The target is an OmpA-like domain-containing protein from Cystobacterineae.

Target sequence: MTPNPDTDLHPIRLEPVYFELDSTTLRPEFRDTLTQLADDLRQRPQAKVSITGHTCALGTTEYNLALGQRRASVVRDYLRRLGVEPSRLSTLSYGEERPLSASELEKNRRAEFQASGGYLN

Starting minibinder sequence: SREELMAMYRELKARFEELEAKVPPSTGLYAVVVEQRKFLEEHRDEPDENTLRTFLEQLKILLRYYRRAEEKRRQ

Folding the sequences together gives this model.
Amino acid sequence: MTPNPDTDLHPIRLEPVYFELDSTTLRPEFRDTLTQLADDLRQRPQAKVSITGHTCALGTTEYNLALGQRRASVVRDYLRRLGVEPSRLSTLSYGEERPLSASELEKNRRAEFQASGGYLN
Amino acid sequence: SREELMAMYRELKARFEELEAKVPPSTGLYAVVVEQRKFLEEHRDEPDENTLRTFLEQLKILLRYYRRAEEKRRQ
Repeated sequence: MTPNPDTDLHPIRLEPVYFELDSTTLRPEFRDTLTQLADDLRQRPQAKVSITGHTCALGTTEYNLALGQRRASVVRDYLRRLGVEPSRLSTLSYGEERPLSASELEKNRRAEFQASGGYLN
Repeated sequence: SREELMAMYRELKARFEELEAKVPPSTGLYAVVVEQRKFLEEHRDEPDENTLRTFLEQLKILLRYYRRAEEKRRQ
């Protein structure tokens, strides 16, 4: 049974989205993830989201900084098309410098979210 | 205050523009510079504190990568 989102604690759903090697294409299975995030943000008008792009360590560090930025930007643009105001979205790239796993490189090819403002901040 | 945030925005923009002028368009770093320019323009009217912190963090990263690239340059 789902709690009432206005009166119960319902954390903003900040599930990462993942990419193929060298890709900035938003895979269809993550469109629901972003729709959920956009809905959560609509219910919390004070909340803002930082989108951080990441890569695995294949390629030069400069290439990966740019790839991380492009991943964050693709996600940002998708959220904007879902109606999220630009002023509520920030992007950042760490390139390859913040891996989640040294061995499972696909987990590093991602965009992550951090929320600020509103209740959960 | 709004005045303080706008002053910070202008200073960060000026520091960014110095870096922007130095990064060659043929480099991978330039793609990040282009995105940061777009970010600056989207937030120029009412930047908030979190937005400026995010911008500063990316600017620090860009400066570090730029300096690293310069250190690799040899005679």

All structures and changes in binding described here are predictions, not measurements.

The first variant combines T54I, Q58T and Y65R in binder helix 3. Relative to the starting design, our incumbent, it seems to strongly disfavor complex formation. In the incumbent, T54 rests on target S90, Q58 hydrogen-bonds to the backbone of target S93, and Y65 lies against target T61, E62 and L65 while hydrogen-bonding to E97. The variant cannot be placed reliably on the target, so we cannot tell which mutation does the damage.

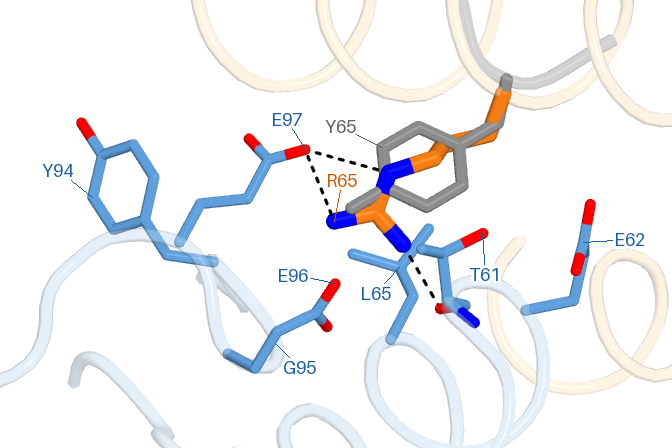
Y65R, with the old side chain in gray, the new one in orange, and target residues including T61, E62, L65 and E97 in blue. Only one of the repeated predictions is pictured each time, with dashes for its possible hydrogen bonds; the text counts only contacts that most of the models share.

L29I with V32L, in helix 2, is likely a large setback. Binder position 29 only grazes target E62 and L65 with either side chain. Leucine at 32 keeps valine's contacts with target L65 and A66 and also reaches Q69. These contacts do not explain the loss.

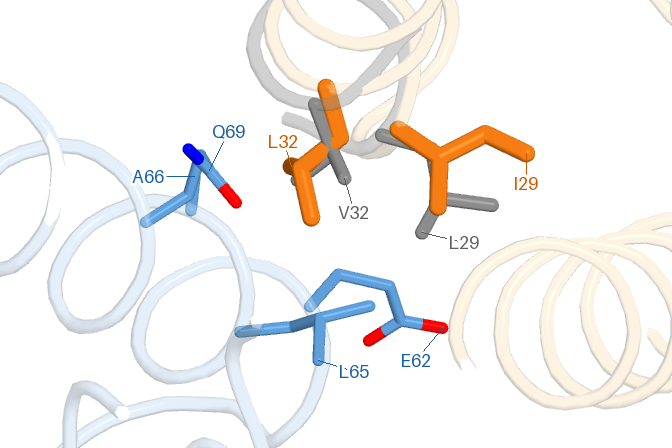
V32L and L29I beside target E62, L65, A66 and Q69.

The variant carrying Q58M, R64N and R68L in helix 3 is predicted to bind much less tightly than the incumbent. M58 lies against target L65 and L92 but gives up the hydrogen bond to the S93 backbone. N64 loses the salt bridge to target E97, and L68 loses what was only a glancing contact. New hydrogen bonds elsewhere apparently cannot make up for these losses.

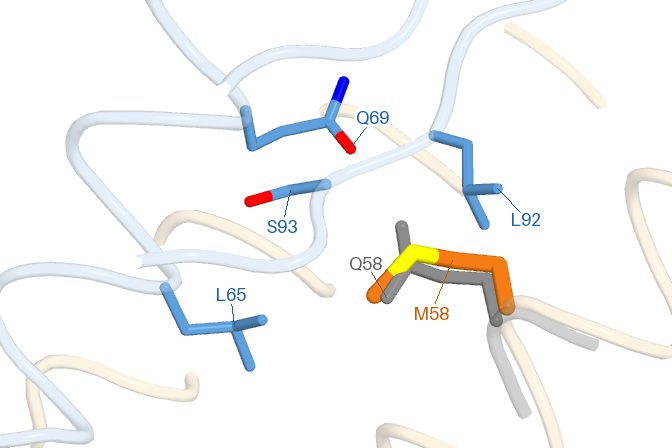
Q58M among target L65, Q69, L92 and S93.

For E42S with I61A, the computed outcome against the incumbent is a heavy loss. E42, in binder helix 2, forms salt bridges with target R76 and R80, while I61, in helix 3, sits against target L65 and Y94. No dependable model of the new complex emerges. Removing the charge, the hydrophobic bulk or both could be responsible.

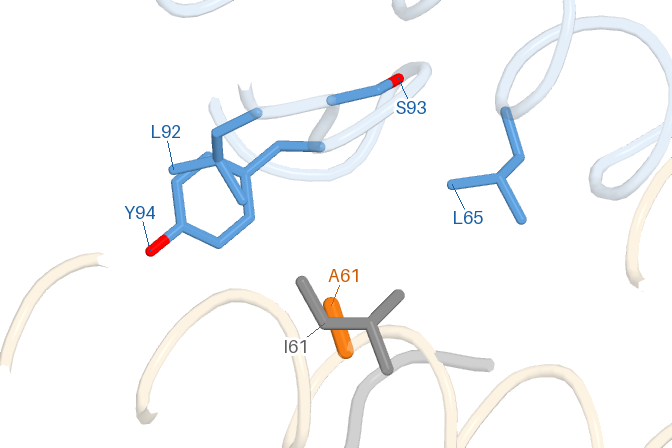
I61A near target L65, L92, S93 and Y94.

In terms of predicted binding, Q58W with Y65K is a long step backward from the incumbent. A bulky ring replaces the glutamine that bonds to the backbone of target S93, and a flexible chain replaces the ring covering target T61, E62 and L65. Either could spoil the fit, but the variant's position on the target is too uncertain to say.

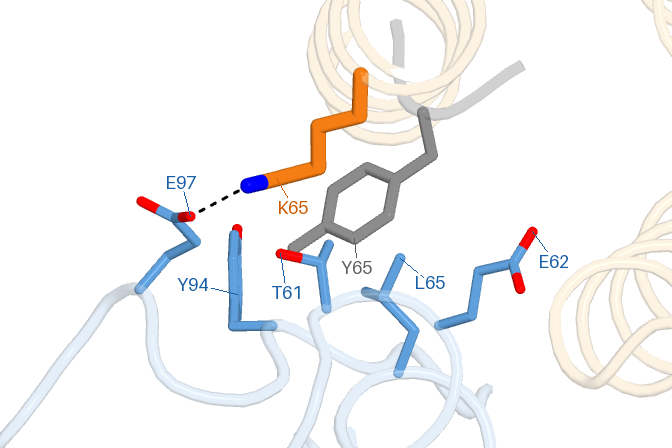
Y65K with target T61, E62, L65, Y94 and E97.

With I61L and L62N in helix 3, the modelled affinity comes out far behind the incumbent's. Binder L61 keeps contact with target Y94 but lets go of L65, and binder N62 loses a faint contact with that same leucine. Poorer hydrophobic cover of target L65 may contribute, although the effects of the mutations cannot be separated.

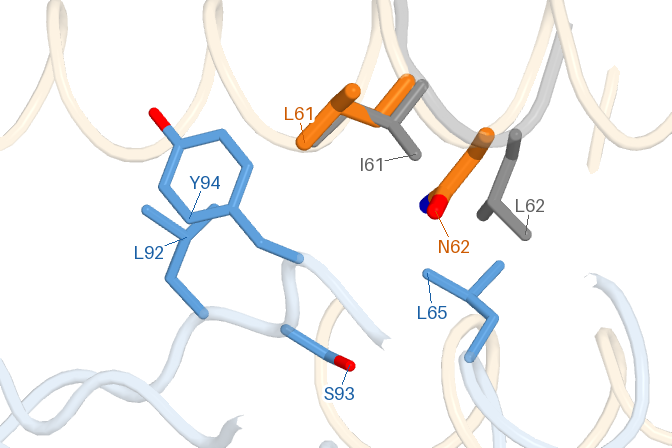
I61L and L62N beside target L65, L92, S93 and Y94.

Relative to the incumbent, V32S with R64K seems to make complex formation much less favorable. The small, polar S32 still meets target L65 but no longer A66, and K64 fails to hold the salt bridge to target E97. Binder R68 pairs with E97 instead, without rescuing the variant. One plausible reading is that position 32 needs a nonpolar side chain to match its nonpolar neighbors.

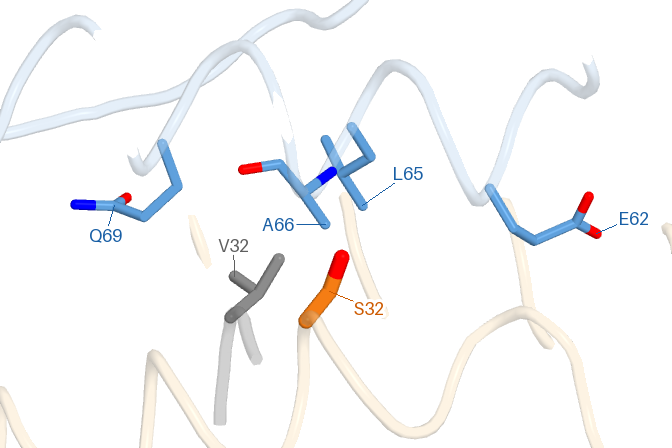
V32S facing target E62, L65, A66 and Q69.

L29H together with R64Y is likely a major setback. H29 makes fuller contact with target E62 and L65 than leucine does, but Y64 finds no lasting partner in place of target E97. The lost charge pair may outweigh the added packing, or the histidine may itself be unwelcome.

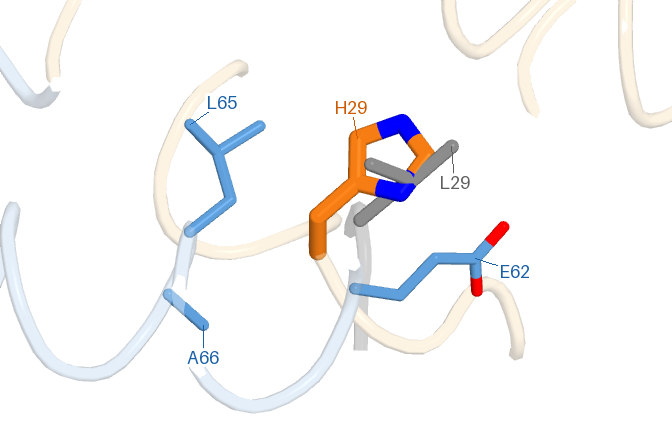
L29H next to target E62, L65 and A66.

With Q58E and R64K, the complex is expected to be far weaker than the incumbent's. Yet E58 keeps the contact with target L92 and the bond to the S93 backbone, and here K64 keeps the salt bridge to target E97. Elsewhere, binder T54 and Y65 lose some packing. The contacts explain little, though partly burying a charge at position 58 could be costly.

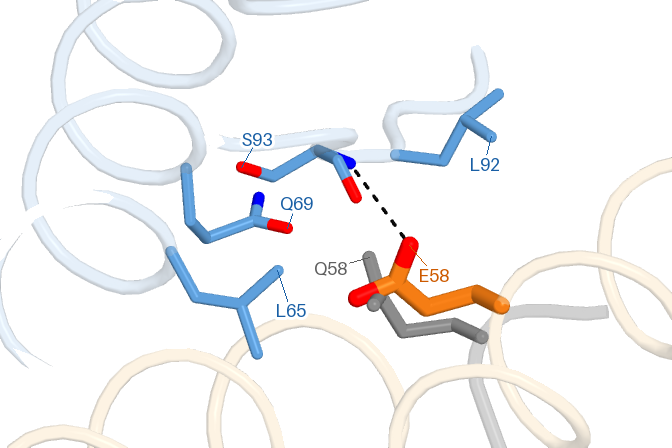
Q58E with target L65, Q69, L92 and S93.

The predicted outcome for N50L, T54K and I61N, compared with the incumbent, is a large loss. Along helix 3, the original residues bond to target S116, rest on S90, and cover L65 and Y94, respectively. The variant has no trustworthy bound arrangement. Asparagine seems a poor match for the hydrophobic surroundings of position 61, but it is only one suspect.

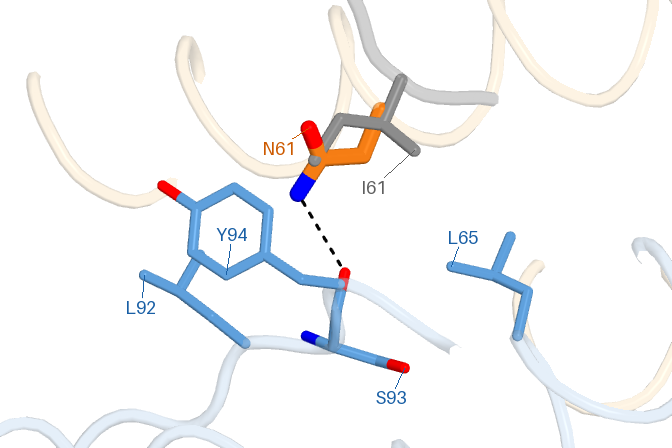
I61N beside target L65, L92, S93 and Y94.

In modelled binding, F39M with Q58L is a big step back from the incumbent. In helix 2, M39 trades contact with target S90 for R76 and T91. L58 still leans on target L92, but its side chain cannot hydrogen-bond to S93, and binder T54, E57 and I61 all lose packing. This suggests that the glutamine helps seat helix 3.

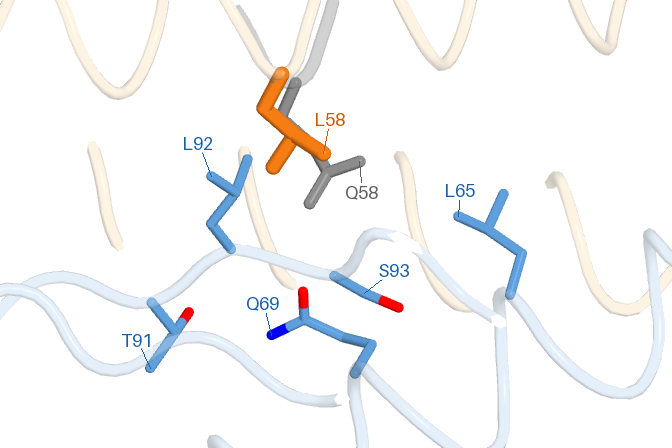
Q58L among target L65, Q69, T91, L92 and S93.

For A31G with Q58R, the computed affinity falls far behind the incumbent's. Binder A31 only brushes target A66, but glycine tends to destabilize helices. Arginine brings extra length and a charge to the site beside target L92 and S93. Both explanations are tentative, since the variant cannot be positioned with confidence.

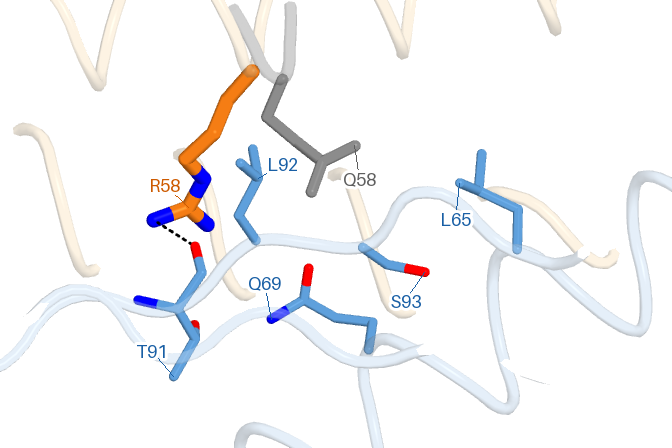
Q58R near target L65, Q69, T91, L92 and S93.

Compared with the incumbent, N50D with R64F seems to disfavor the complex sharply. D50 preserves the hydrogen bond to target S116, whereas F64 loses the salt bridge to target E97 and gains nothing steady in return. As with tyrosine earlier, a ring cannot supply arginine's charge, which makes position 64 the likelier cause.

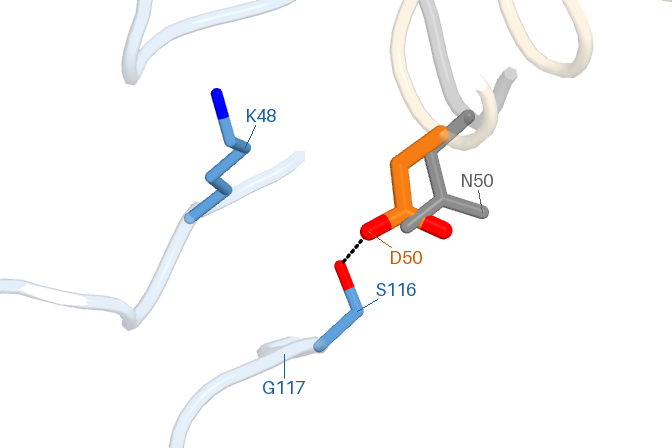
N50D with target K48, S116 and G117.

The combination of E42R, E57D and L62F is likely a severe setback. R42 puts a positive charge where glutamate pairs with target R76 and R80. D57 shortens a side chain that reaches target L92 and Y94, and F62 enlarges one that skims target L65. Charge repulsion is a reasonable guess, but there is no reliable bound structure to check it against.

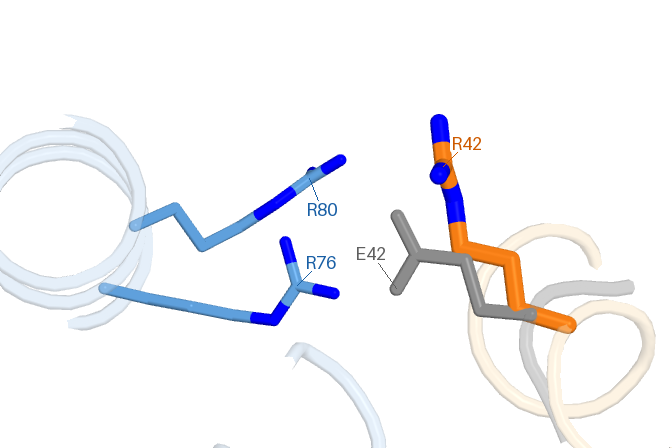
E42R near target R76 and R80, with the variant laid onto the incumbent's pose.

The variant with E57Q and I61F is predicted to hold the target much more loosely than the incumbent does. Both original side chains engage target Y94, E57 through a hydrogen bond and I61 through packing. Neutralizing one or enlarging the other may upset that shared site, though the new contacts cannot be assigned with any certainty.

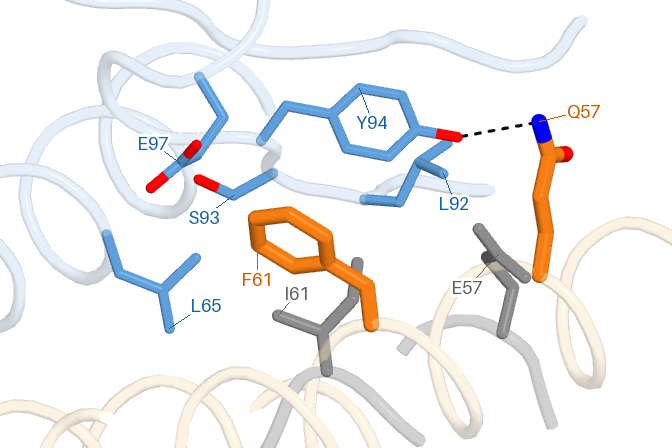
I61F and E57Q beside target L65, L92, Y94 and E97.

For E46D with N50A, the computed outcome against the incumbent is a gain. D46, in the loop before helix 3, comes just within reach of target K48, where E46 has no steady contact. A50 gives up the hydrogen bond to target S116, so that bond appears dispensable. The contacts do not explain the gain, although alanine's preference for helices might help. Both mutations are carried forward in the new incumbent.

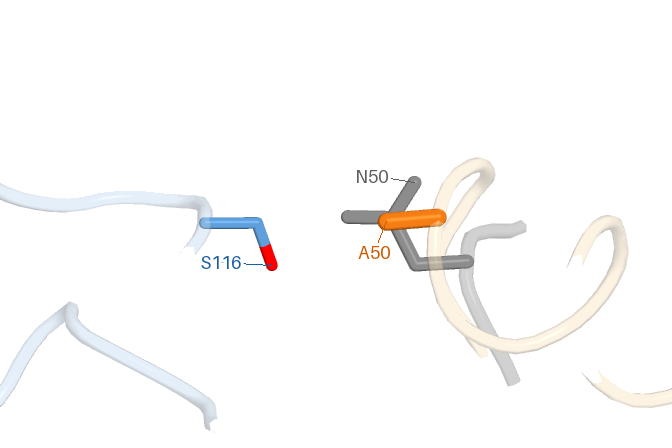
N50A next to target S116.

In terms of predicted binding, E35Y with H43N, in helix 2, improves on this incumbent. Tyrosine gives up glutamate's salt bridge to target R76 and hydrogen bond to S73, and instead lies along Q69, R70 and S73. N43 only grazes target S87, losing histidine's bonds to the backbones of S87 and L89. Nearby, binder Q36 gains hydrogen bonds to target T91. Broader packing and this new bonding may outweigh the losses, and both mutations are kept.

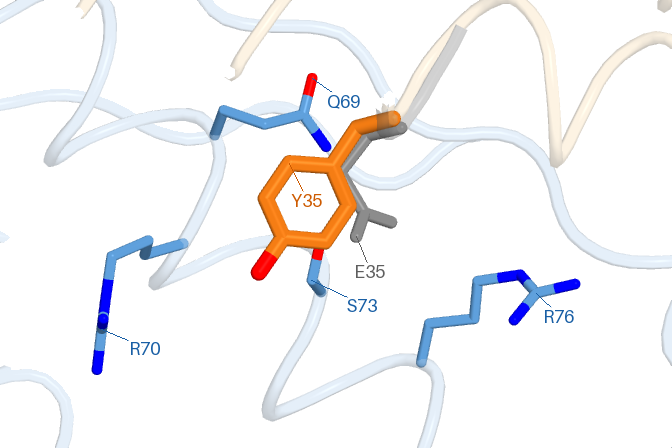
E35Y along target Q69, R70, S73 and R76.

With Y9F, G28L and R53Q, the expected affinity comes out behind that of the updated incumbent, which stays. Binder positions 9, in helix 1, and 53, in helix 3, make no lasting target contact before or after. L28, in helix 2, settles on target E62 and Y63, while binder L29 loses its packing and backbone hydrogen bond to E62. That may be a poor trade, or the other mutations may affect the binder's own stability.

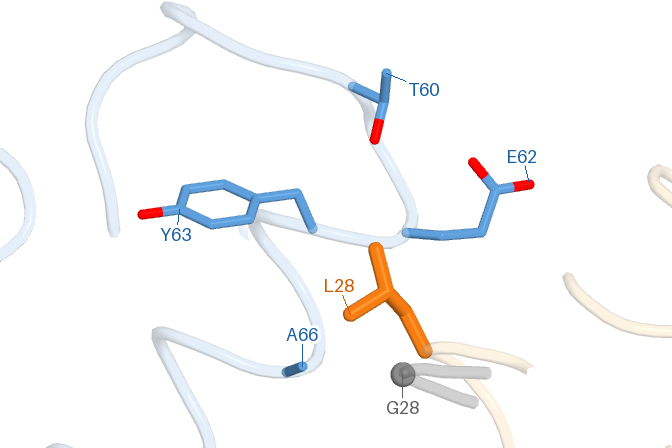
G28L with target T60, E62, Y63 and A66.

Relative to the incumbent, the combination of G28F, F39V and Y65H seems to favor complex formation. F28 spreads over target E62, Y63 and A66, a surface glycine hardly reaches. Binder L29 again loses its hold on target E62, so that loss alone does not rule out a gain. V39 keeps target R76 and exchanges S73 and T91 for S90. H65 loses target E62 but still covers T61 and L65 and hydrogen-bonds to E97. The ring at 28 is a plausible contributor, though no variant isolates it. All three mutations are carried forward.

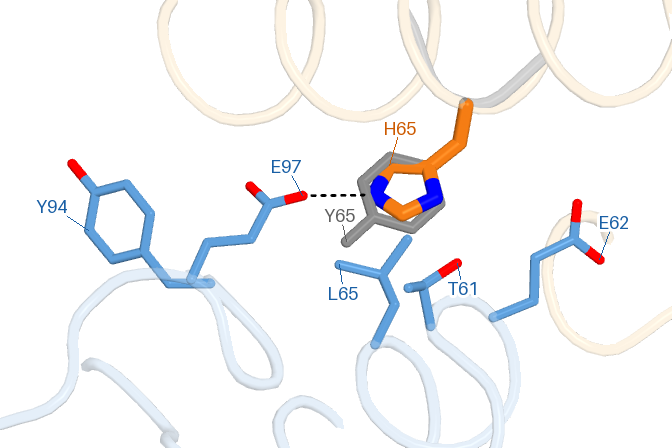
Y65H beside target T61, E62, L65, Y94 and E97.

The best design overall therefore carries G28F, E35Y, F39V, H43N, E46D, N50A and Y65H, and is predicted to bind far better than the starting design.

Final sequence: SREELMAMYRELKARFEELEAKVPPSTFLYAVVVYQRKVLEENRDDPDEATLRTFLEQLKILLRHYRRAEEKRRQ

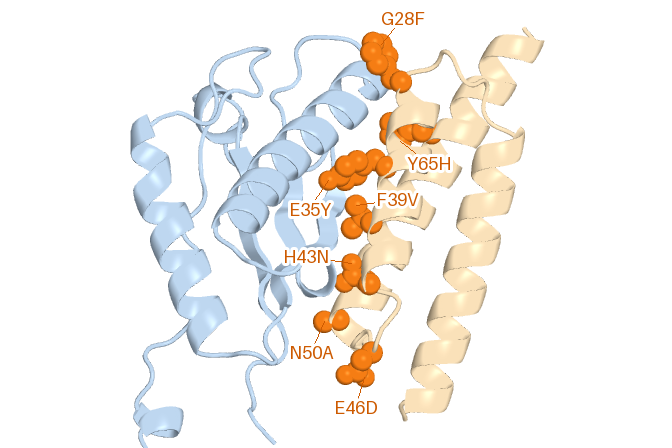
The whole final complex, with the target in pale blue, the binder in pale orange, and side chains that differ from the start as orange spheres.

The predictions favor a binder that lays helices 2 and 3 across the target helix around L65 and the target strand from L89 to S93. Because every variant changes several residues, the preferences at single positions are inferences.

On helix 2, they favor aromatic rings at 28, over target E62, Y63 and A66, and at 35, along target Q69 and S73. Between these sits valine at 32, where both leucine and serine variants fare badly. Glutamine at 36 hydrogen-bonds to target Q69 and T91, valine suffices at 39, and glutamate at 42 complements target R76. In the final model, asparagine at 43 bonds to the backbone of target L89, and loop residues D46 and D48 reach target K48 and S116.

On helix 3, they favor keeping most of the original chemistry: glutamate at 57 and isoleucine at 61 against target Y94, glutamine at 58 for the backbone of target S93, and arginine at 64 for target E97. Position 65 suits a ring that can also hydrogen-bond, either tyrosine or histidine, while position 50 can be as small as alanine.

The changes to avoid are those that accompany large predicted losses: replacing binder Q58 or R64 even with close relatives, removing or reversing the charge at 42, reshaping the hydrophobic side chains at 32 and 61, and putting a long, positively charged side chain at 65.